The target was a Planctomycetia protein annotated as "Signal peptide prediction", and the sequence used may represent a single domain. Its binding site combined helices and loops, with exposed hydrophobic side chains among polar and charged ones.

Target sequence: MDQILRFLRLIWAGPNSLLGLVAGLLTLISGGRVQIRRGVLEFHGGFSQWLLDRWQVFGLTLGHTILGTTPTALDLVRDHEHVHVRQYERWGPLFLPAYGWCSLVAWWTGRRAYRDNYFERQAYGDEE

Starting minibinder, 78 residues: DSKRRIKELFDQMEKYGMDMNEIAEEAVKKAPSIHHLPPPPPDSSEELFKFFDENLSDDEFEEFLFYLKEVLRDYLNQ

Structure prediction before any mutation:
């Protein structure tokens, strides 16, 4: 039973995971590495590090993949990024449009587009 | 391994313009075996790593890494 539910969640987030796998391939051919934690592929170094350094972030989640700068950075943000994995599983292909809408609404109401986004507040564990 | 990870974190914090000295000092205060250390030196990642490399045993590095990650995680959540 649990394996069937896991398989269905994997398929539902599949389009976003494909995007993550492309970024992961770029990471691997550019000298990065991959690891598996809690059923998610985590890439670091190479392209992942270059991309994330440009935005000065430690990690980024795409479906069932996570990009990080270093293995230690992945350790730091793993709980946060795995909340995003759950969000991708819930929203499927609609997650990115929903995320963008929440950021736009936050910005239009005078709030921070990233930090006050509903999905980011959930990942940081904001209470209120 | 712990040394390498700590150096990577210091380098990344320096690259991102974070206050490495404040974060490291907080980590030292939380670590039971090393809370007695004097305040770490100025904000170069190289100088900061050298300070800890000269003052910590391998076991103390592992402890420091644990608390450094905890403090950094809290810092990022602010």

All structures and outcomes were computed rather than measured, so every effect on binding is a prediction.

Binder helix 1 lay against target D53, the Q56 to F58 loop, T69, T70, T72 and D75. Binder helix 4 met target F58, T72, L76, R115 and Y124. Each candidate was made from, and compared with, the best design so far, termed the reference.

Candidate 1 carried L76E in binder helix 4, where the leucine had rested against target F58. The mutation was predicted to disfavor binding. The glutamate still touched F58 and added packing and a backbone hydrogen bond with target Y124, but binder L72 lost contact with F58. A carboxylate was probably a poor neighbor for this aromatic ring.

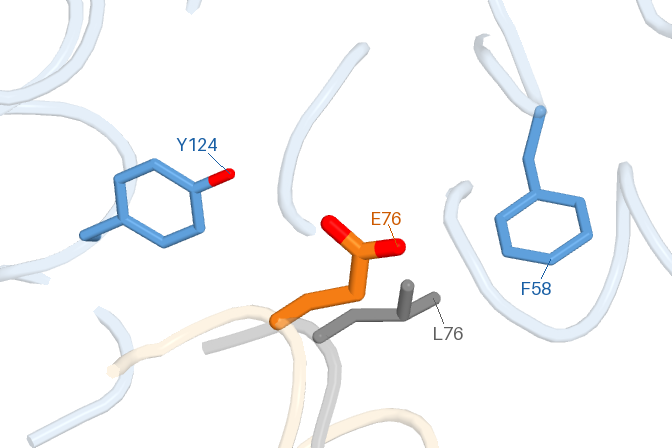
Binder L76E beside target F58 and Y124, with the old side chain gray, the new one orange and target residues blue. The close-ups each come from a single predicted structure, whose polar contacts are dashed; the discussion ignores those that don't recur across predictions.

Candidate 2 combined K15E in helix 1 with R73V in helix 4. The lysine had formed a salt bridge with target D53, and the arginine had touched target L76 and hydrogen-bonded to its backbone. Predicted binding after these mutations was far weaker. The binder could not be placed reliably. Repulsion between the glutamate and D53 was plausible, although neither mutation was tested alone.

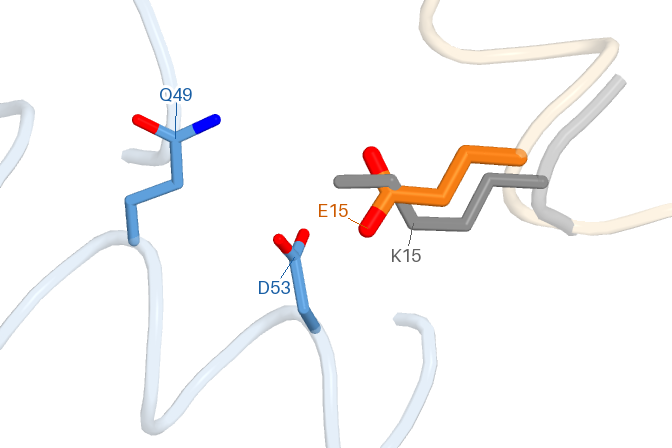
Binder K15E with target Q49 and D53.

Candidate 3 introduced R5L and L9I into helix 1. Both original residues had contacted target T72, and the arginine had also paired with target D75. The variant was predicted to bind less strongly than the reference. Its bound arrangement was uncertain, so contacts could not explain the decline or assign it to either mutation.

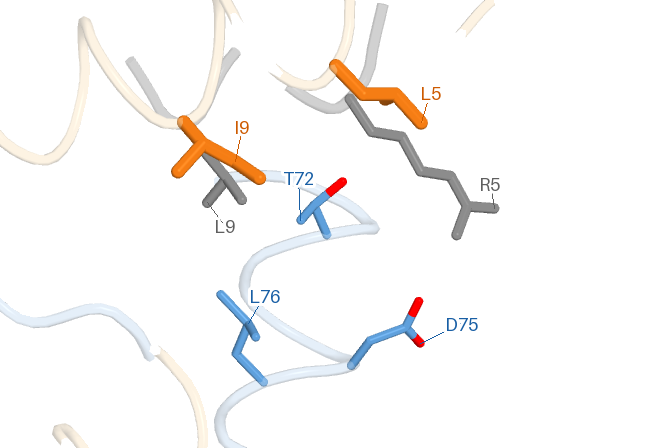
Binder R5L and L9I with target T72, D75 and L76.

Candidate 4 carried L76M, replacing the helix 4 leucine next to target F58. With this mutation, affinity was expected to hold about steady, and the reference was retained. Methionine preserved the F58 contact, suggesting that another flexible hydrophobic side chain could serve here. Hydrogen bonds appeared from binder E8 to target T72 and from binder N77 to target R115, without evident benefit.

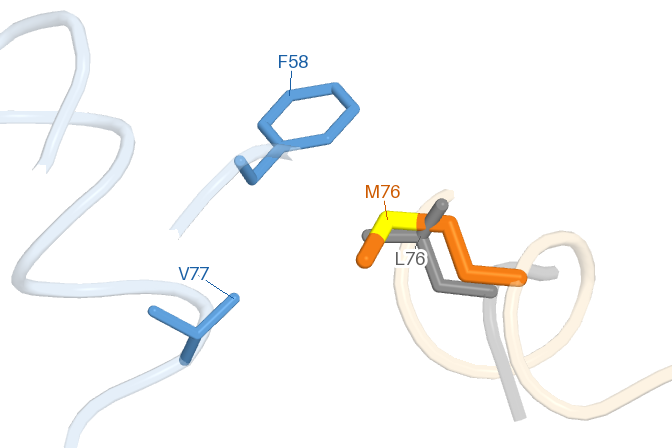
Binder L76M with target F58 and V77.

In candidate 5, R5Q replaced the helix 1 arginine that touched target T72 and formed a salt bridge with target D75. The mutation had an essentially neutral influence on predicted binding and was not kept. Glutamine maintained the T72 contact, and the same two hydrogen bonds appeared as in candidate 4. The lost salt bridge seemed either dispensable or compensated.

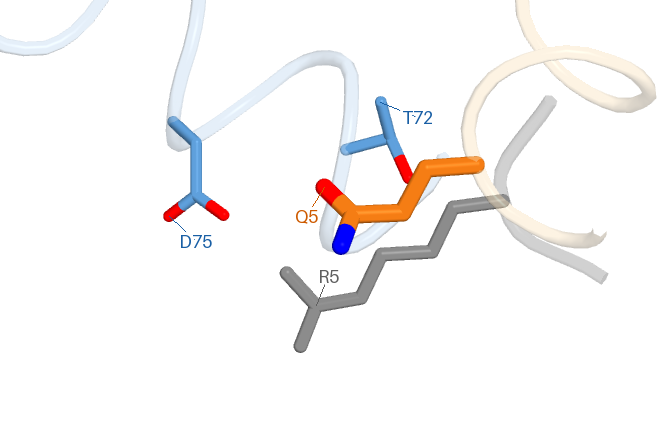
Binder R5Q with target T72 and D75.

Candidate 6 paired R5L, at the contact with target T72 and D75, with Y16K. This helix 1 tyrosine had packed against target D53, Q56, V57 and F58, hydrogen-bonding to D53 and the V57 backbone. Computed binding was far weaker, and no dependable complex emerged. Loss of the well-connected ring was a likely cause, though this pair did not isolate it.

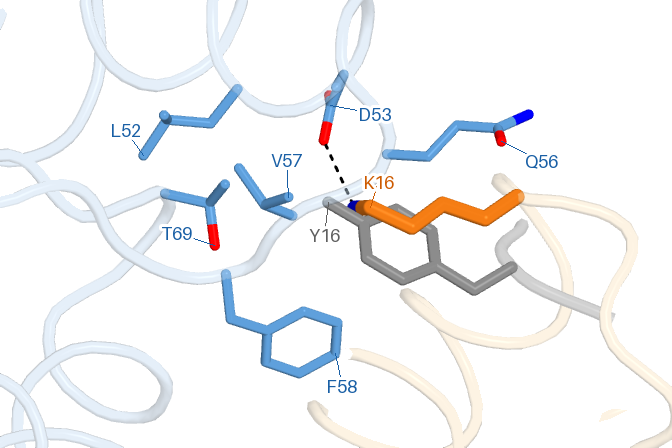
Binder Y16K with target D53, Q56, V57 and F58.

Candidate 7 carried K69R in helix 4, where the lysine had lain against target T72 and L76. In the model, this variant bound less strongly than the reference. The arginine touched only target L76. Because the charge was conserved, the broader guanidinium group may have been harder to accommodate.

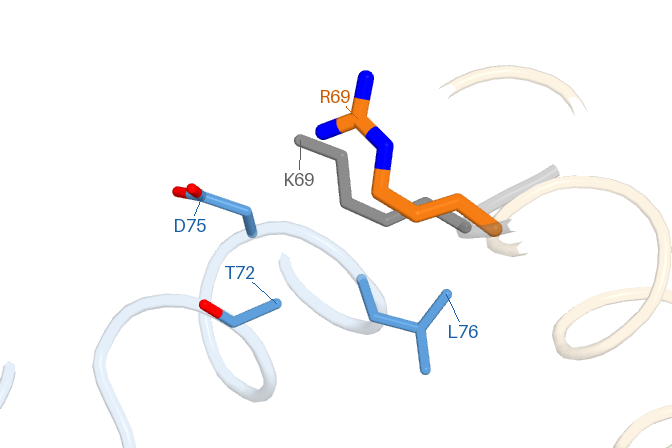
Binder K69R with target T72, D75 and L76.

Candidate 8 introduced L72I at the helix 4 leucine spanning target F58 and L76. Affinity was predicted to rise, and this design became the reference. Isoleucine kept both contacts, while binder L76 gained a backbone hydrogen bond to target Y124 and binder N77 gained a hydrogen bond to target R115. Branching closer to the backbone may have seated the end of the helix more favorably.

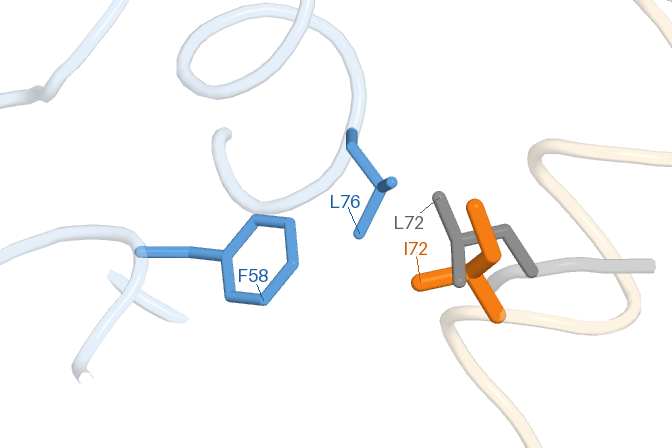
Binder L72I with target F58 and L76.

Candidate 9 combined L9I, at a contact with target T72, and Y16F, at the tyrosine hydrogen-bonded to target D53 and V57. Together these helix 1 mutations were predicted to disfavor binding. Both new residues kept their packing partners, but phenylalanine made neither hydrogen bond, and binder I72 lost target F58. The missing hydroxyl offered a likely explanation, although L9I could have contributed.

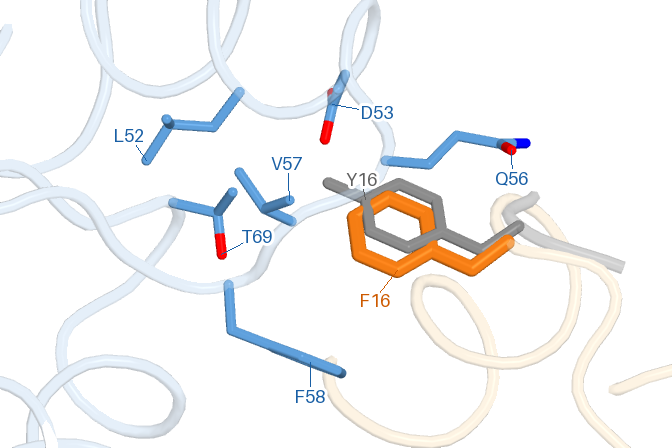
Binder Y16F with target D53, Q56, V57 and F58.

Candidate 10 carried N77A at the end of helix 4. The asparagine had touched target Y124 and made both backbone and side-chain hydrogen bonds to target R115. Modeled binding after N77A was stronger, and the mutation joined L72I in the reference. Alanine retained the backbone bond and the Y124 contact. Its small size and preference for helices may have outweighed the lost side-chain bond.

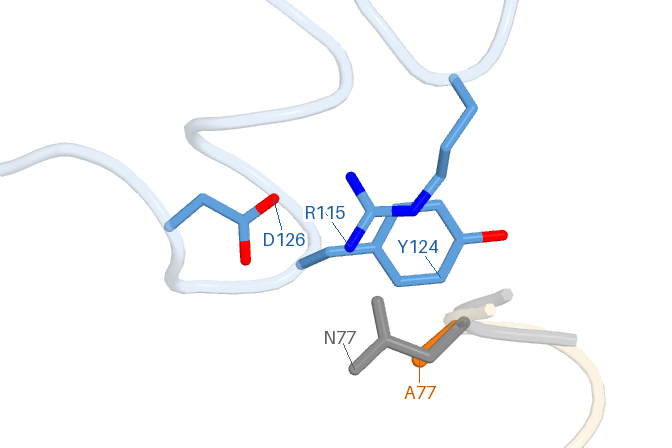
Binder N77A with target R115, Y124 and D126.

In candidate 11, R73M replaced the helix 4 arginine that lay against target L76 and bonded to its backbone. The variant was predicted to bind about as strongly as the reference and was not adopted. Methionine touched target L76 and V77, binder E8 bonded to target T72, and binder I72 lost target F58. The new contacts perhaps offset this loss and that of the arginine's hydrogen bond.

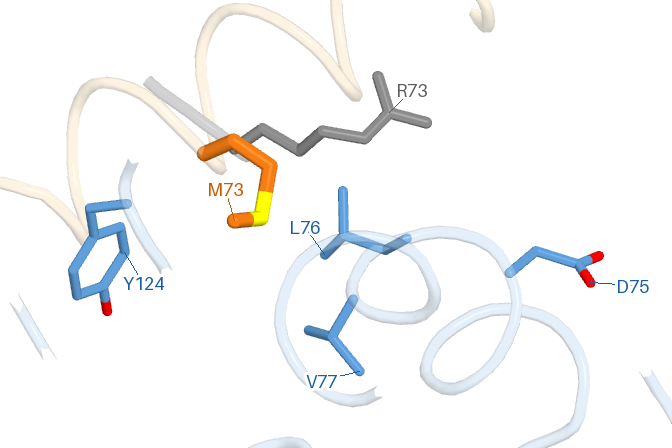
Binder R73M with target D75, L76, V77 and Y124.

Candidate 12 introduced K69M at a helix 4 lysine that now contacted only target L76. Affinity was expected to stay about level, leaving the reference unchanged. Methionine reached target D75 and L76, with the same changes at binder E8 and I72 as in candidate 11. An unbranched chain apparently sufficed here without a positive charge.

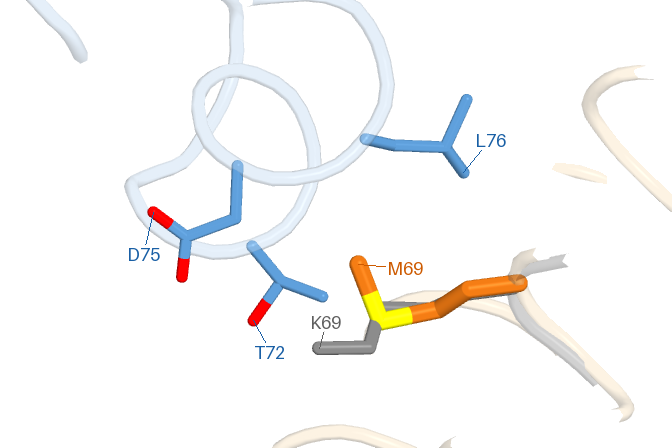
Binder K69M with target T72, D75 and L76.

Candidate 13 combined R73L, at the arginine bonded to the backbone of target L76, with Q78R, at the terminal residue that only grazed target R112 and R115. The pair disfavored binding in the prediction. Leucine kept the packing without the hydrogen bond, the new arginine remained peripheral, and binder E8 bonded to target T72. Since R73M had tolerated losing the backbone bond, leucine's shape or added charge near the target arginines seemed likelier causes.

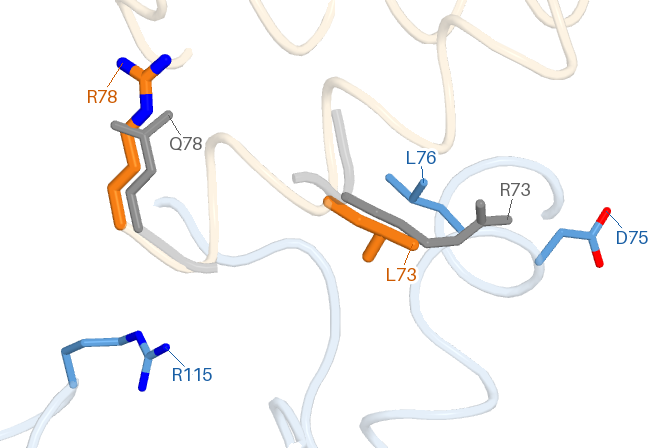
Binder R73L and Q78R with target D75, L76 and R115.

Candidate 14 carried R5N and A77W. The arginine had engaged target T72 and D75, and the alanine target R115 and Y124. Predicted binding after these mutations was weaker. Asparagine hydrogen-bonded to T72 but lacked the salt bridge. Tryptophan kept the backbone bond, spread across target R115, R121, Y124 and D126, and hydrogen-bonded to D126. These richer contacts did not explain the decline, which could have arisen from either mutation.

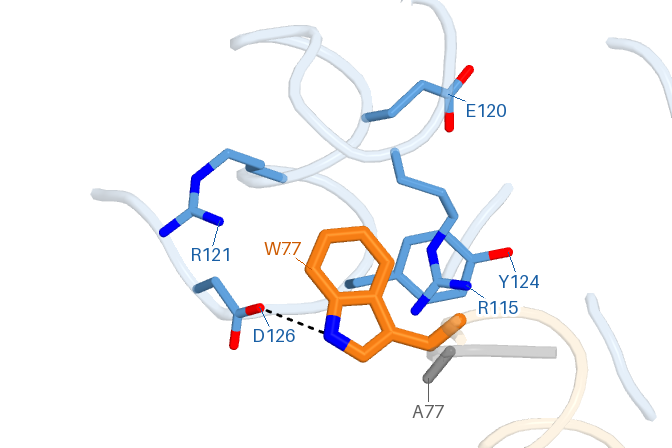
Binder A77W with target R115, R121, Y124 and D126.

Candidate 15 placed K69Y and L76P in helix 4. The lysine had touched target L76, and the leucine had contacted target F58 and made a backbone bond to target Y124. The variant was computed to bind far less strongly than the reference. Tyrosine met target T72 and L76, but proline made no lasting contact, and binder A77 lost target R115 and Y124. Proline, which lacks a backbone amide hydrogen, probably distorted the helix end.

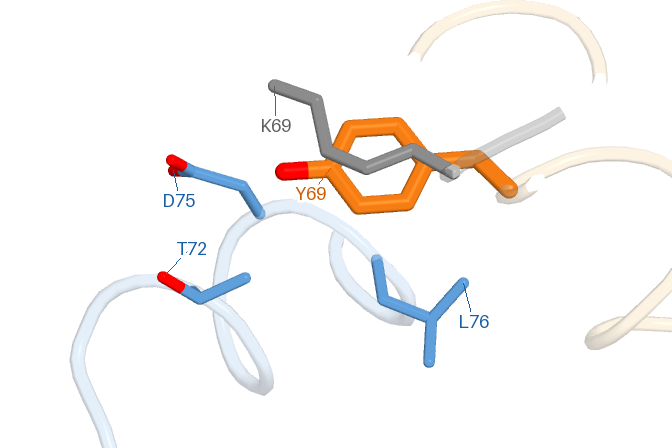
Binder K69Y with target T72, D75 and L76.

Candidate 16 carried Y16K alone, replacing the tyrosine set against target D53 and the Q56 to F58 loop. Affinity was predicted to fall sharply, and the binder had no well-defined position on the target. Lysine could in principle pair with D53, but presumably could not reproduce the ring's packing and the hydroxyl's hydrogen bonds.

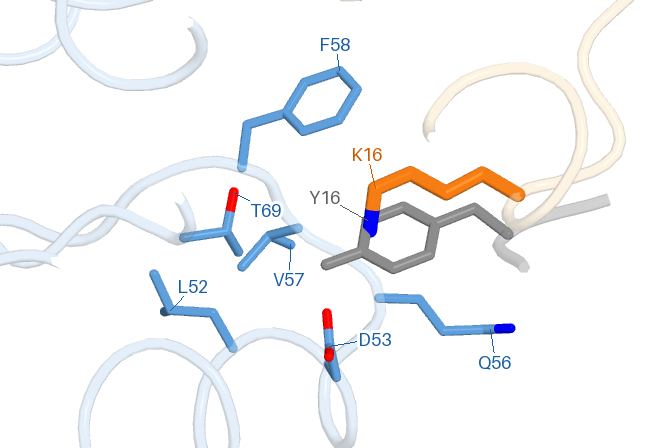
Binder Y16K with target D53, Q56, V57 and F58.

Candidate 17 combined I6V in helix 1 with H35S in a binder loop. Neither original residue had consistently touched the target. The mutations were predicted to favor binding, and both entered the reference. The replacements also made no persistent target contact, so the interface did not explain the gain. An effect on the binder's own fold was possible, from either mutation or both.

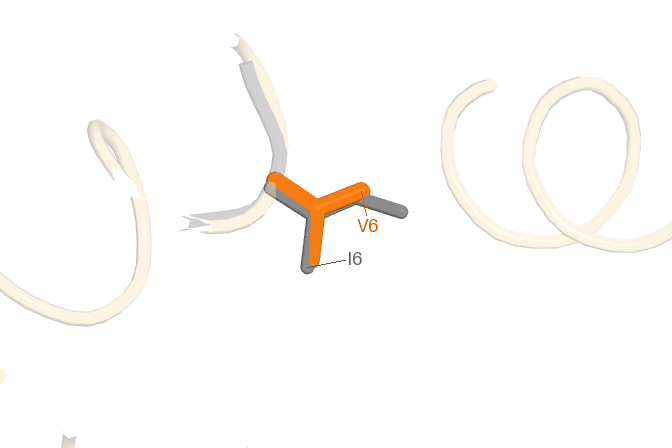
Binder I6V, with no target residue near enough to be drawn.

Candidate 18 paired Q12S with L76P. The helix 1 glutamine had contacted target F58 and T69 and hydrogen-bonded to T69, while the leucine had engaged target F58 and Y124. Modeled binding was far weaker. Serine kept only F58, proline had no stable partner, and binder A77 exchanged target R115 and Y124 for Y114. The resemblance to candidate 15 implicated proline, although it was never tested alone.

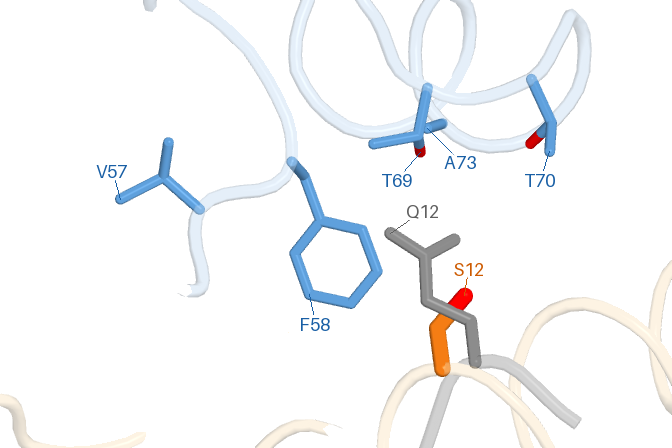
Binder Q12S with target V57, F58, T69 and T70.

Candidate 19 carried Y16W and I72M. The tyrosine had engaged target D53 and Q56 to F58, and the isoleucine target F58 and L76. The variant was predicted to bind less strongly than the reference. Both replacements kept those partners, tryptophan added target T69, and binder Q12 bonded to D53, but the hydrogen bond to the target V57 backbone disappeared. That loss, or the removal of isoleucine's branching, may have been responsible.

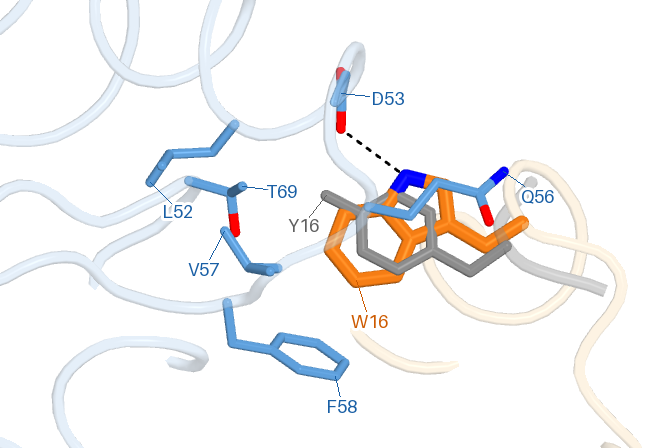
Binder Y16W with target D53, Q56, V57, F58 and T69.

The best design overall was candidate 17, which carried I6V, H35S, L72I and N77A. Its predicted binding was far better than that of the starting design, and its interface was modeled with confidence.

Final sequence: DSKRRVKELFDQMEKYGMDMNEIAEEAVKKAPSISHLPPPPPDSSEELFKFFDENLSDDEFEEFLFYLKEVIRDYLAQ

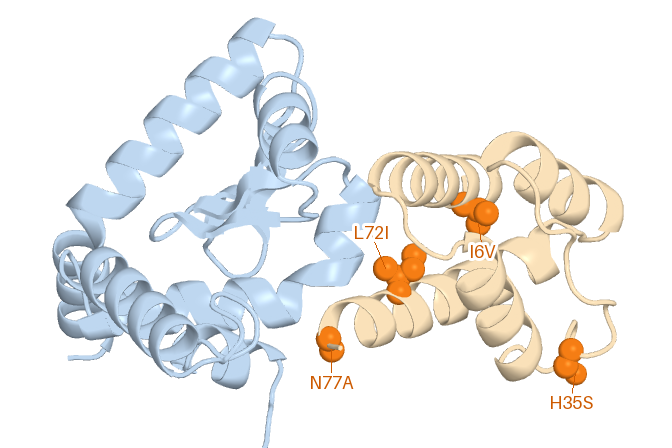
The final complex, with the target pale blue, the binder pale orange and side chains that differ from the start as orange spheres.

Overall, the predictions favored a binder that surrounded target F58 with Q12, Y16, M18, I72 and L76. Tyrosine was preferred at binder position 16, probably because it combined ring packing with hydrogen bonds to target D53 and the V57 backbone. Binder Q12 and K15 supplied polar partners for target T69 and D53, though neither was varied alone. On helix 4, the predictions favored isoleucine at 72, leucine or methionine at 76, and alanine at 77 beside target R115 and Y124. Individual positive charges mattered less at binder position 5, which accepted glutamine, and at 69 and 73, which each accepted methionine.

The binder mutations to avoid were Y16K, L76E and K69R and, on the weaker evidence of paired mutations, proline in helix 4, an acidic residue facing target D53, and other aromatic residues at position 16. Additional contacts did not reliably improve predicted binding, whereas the gains came from modest side-chain changes that left the central packing intact.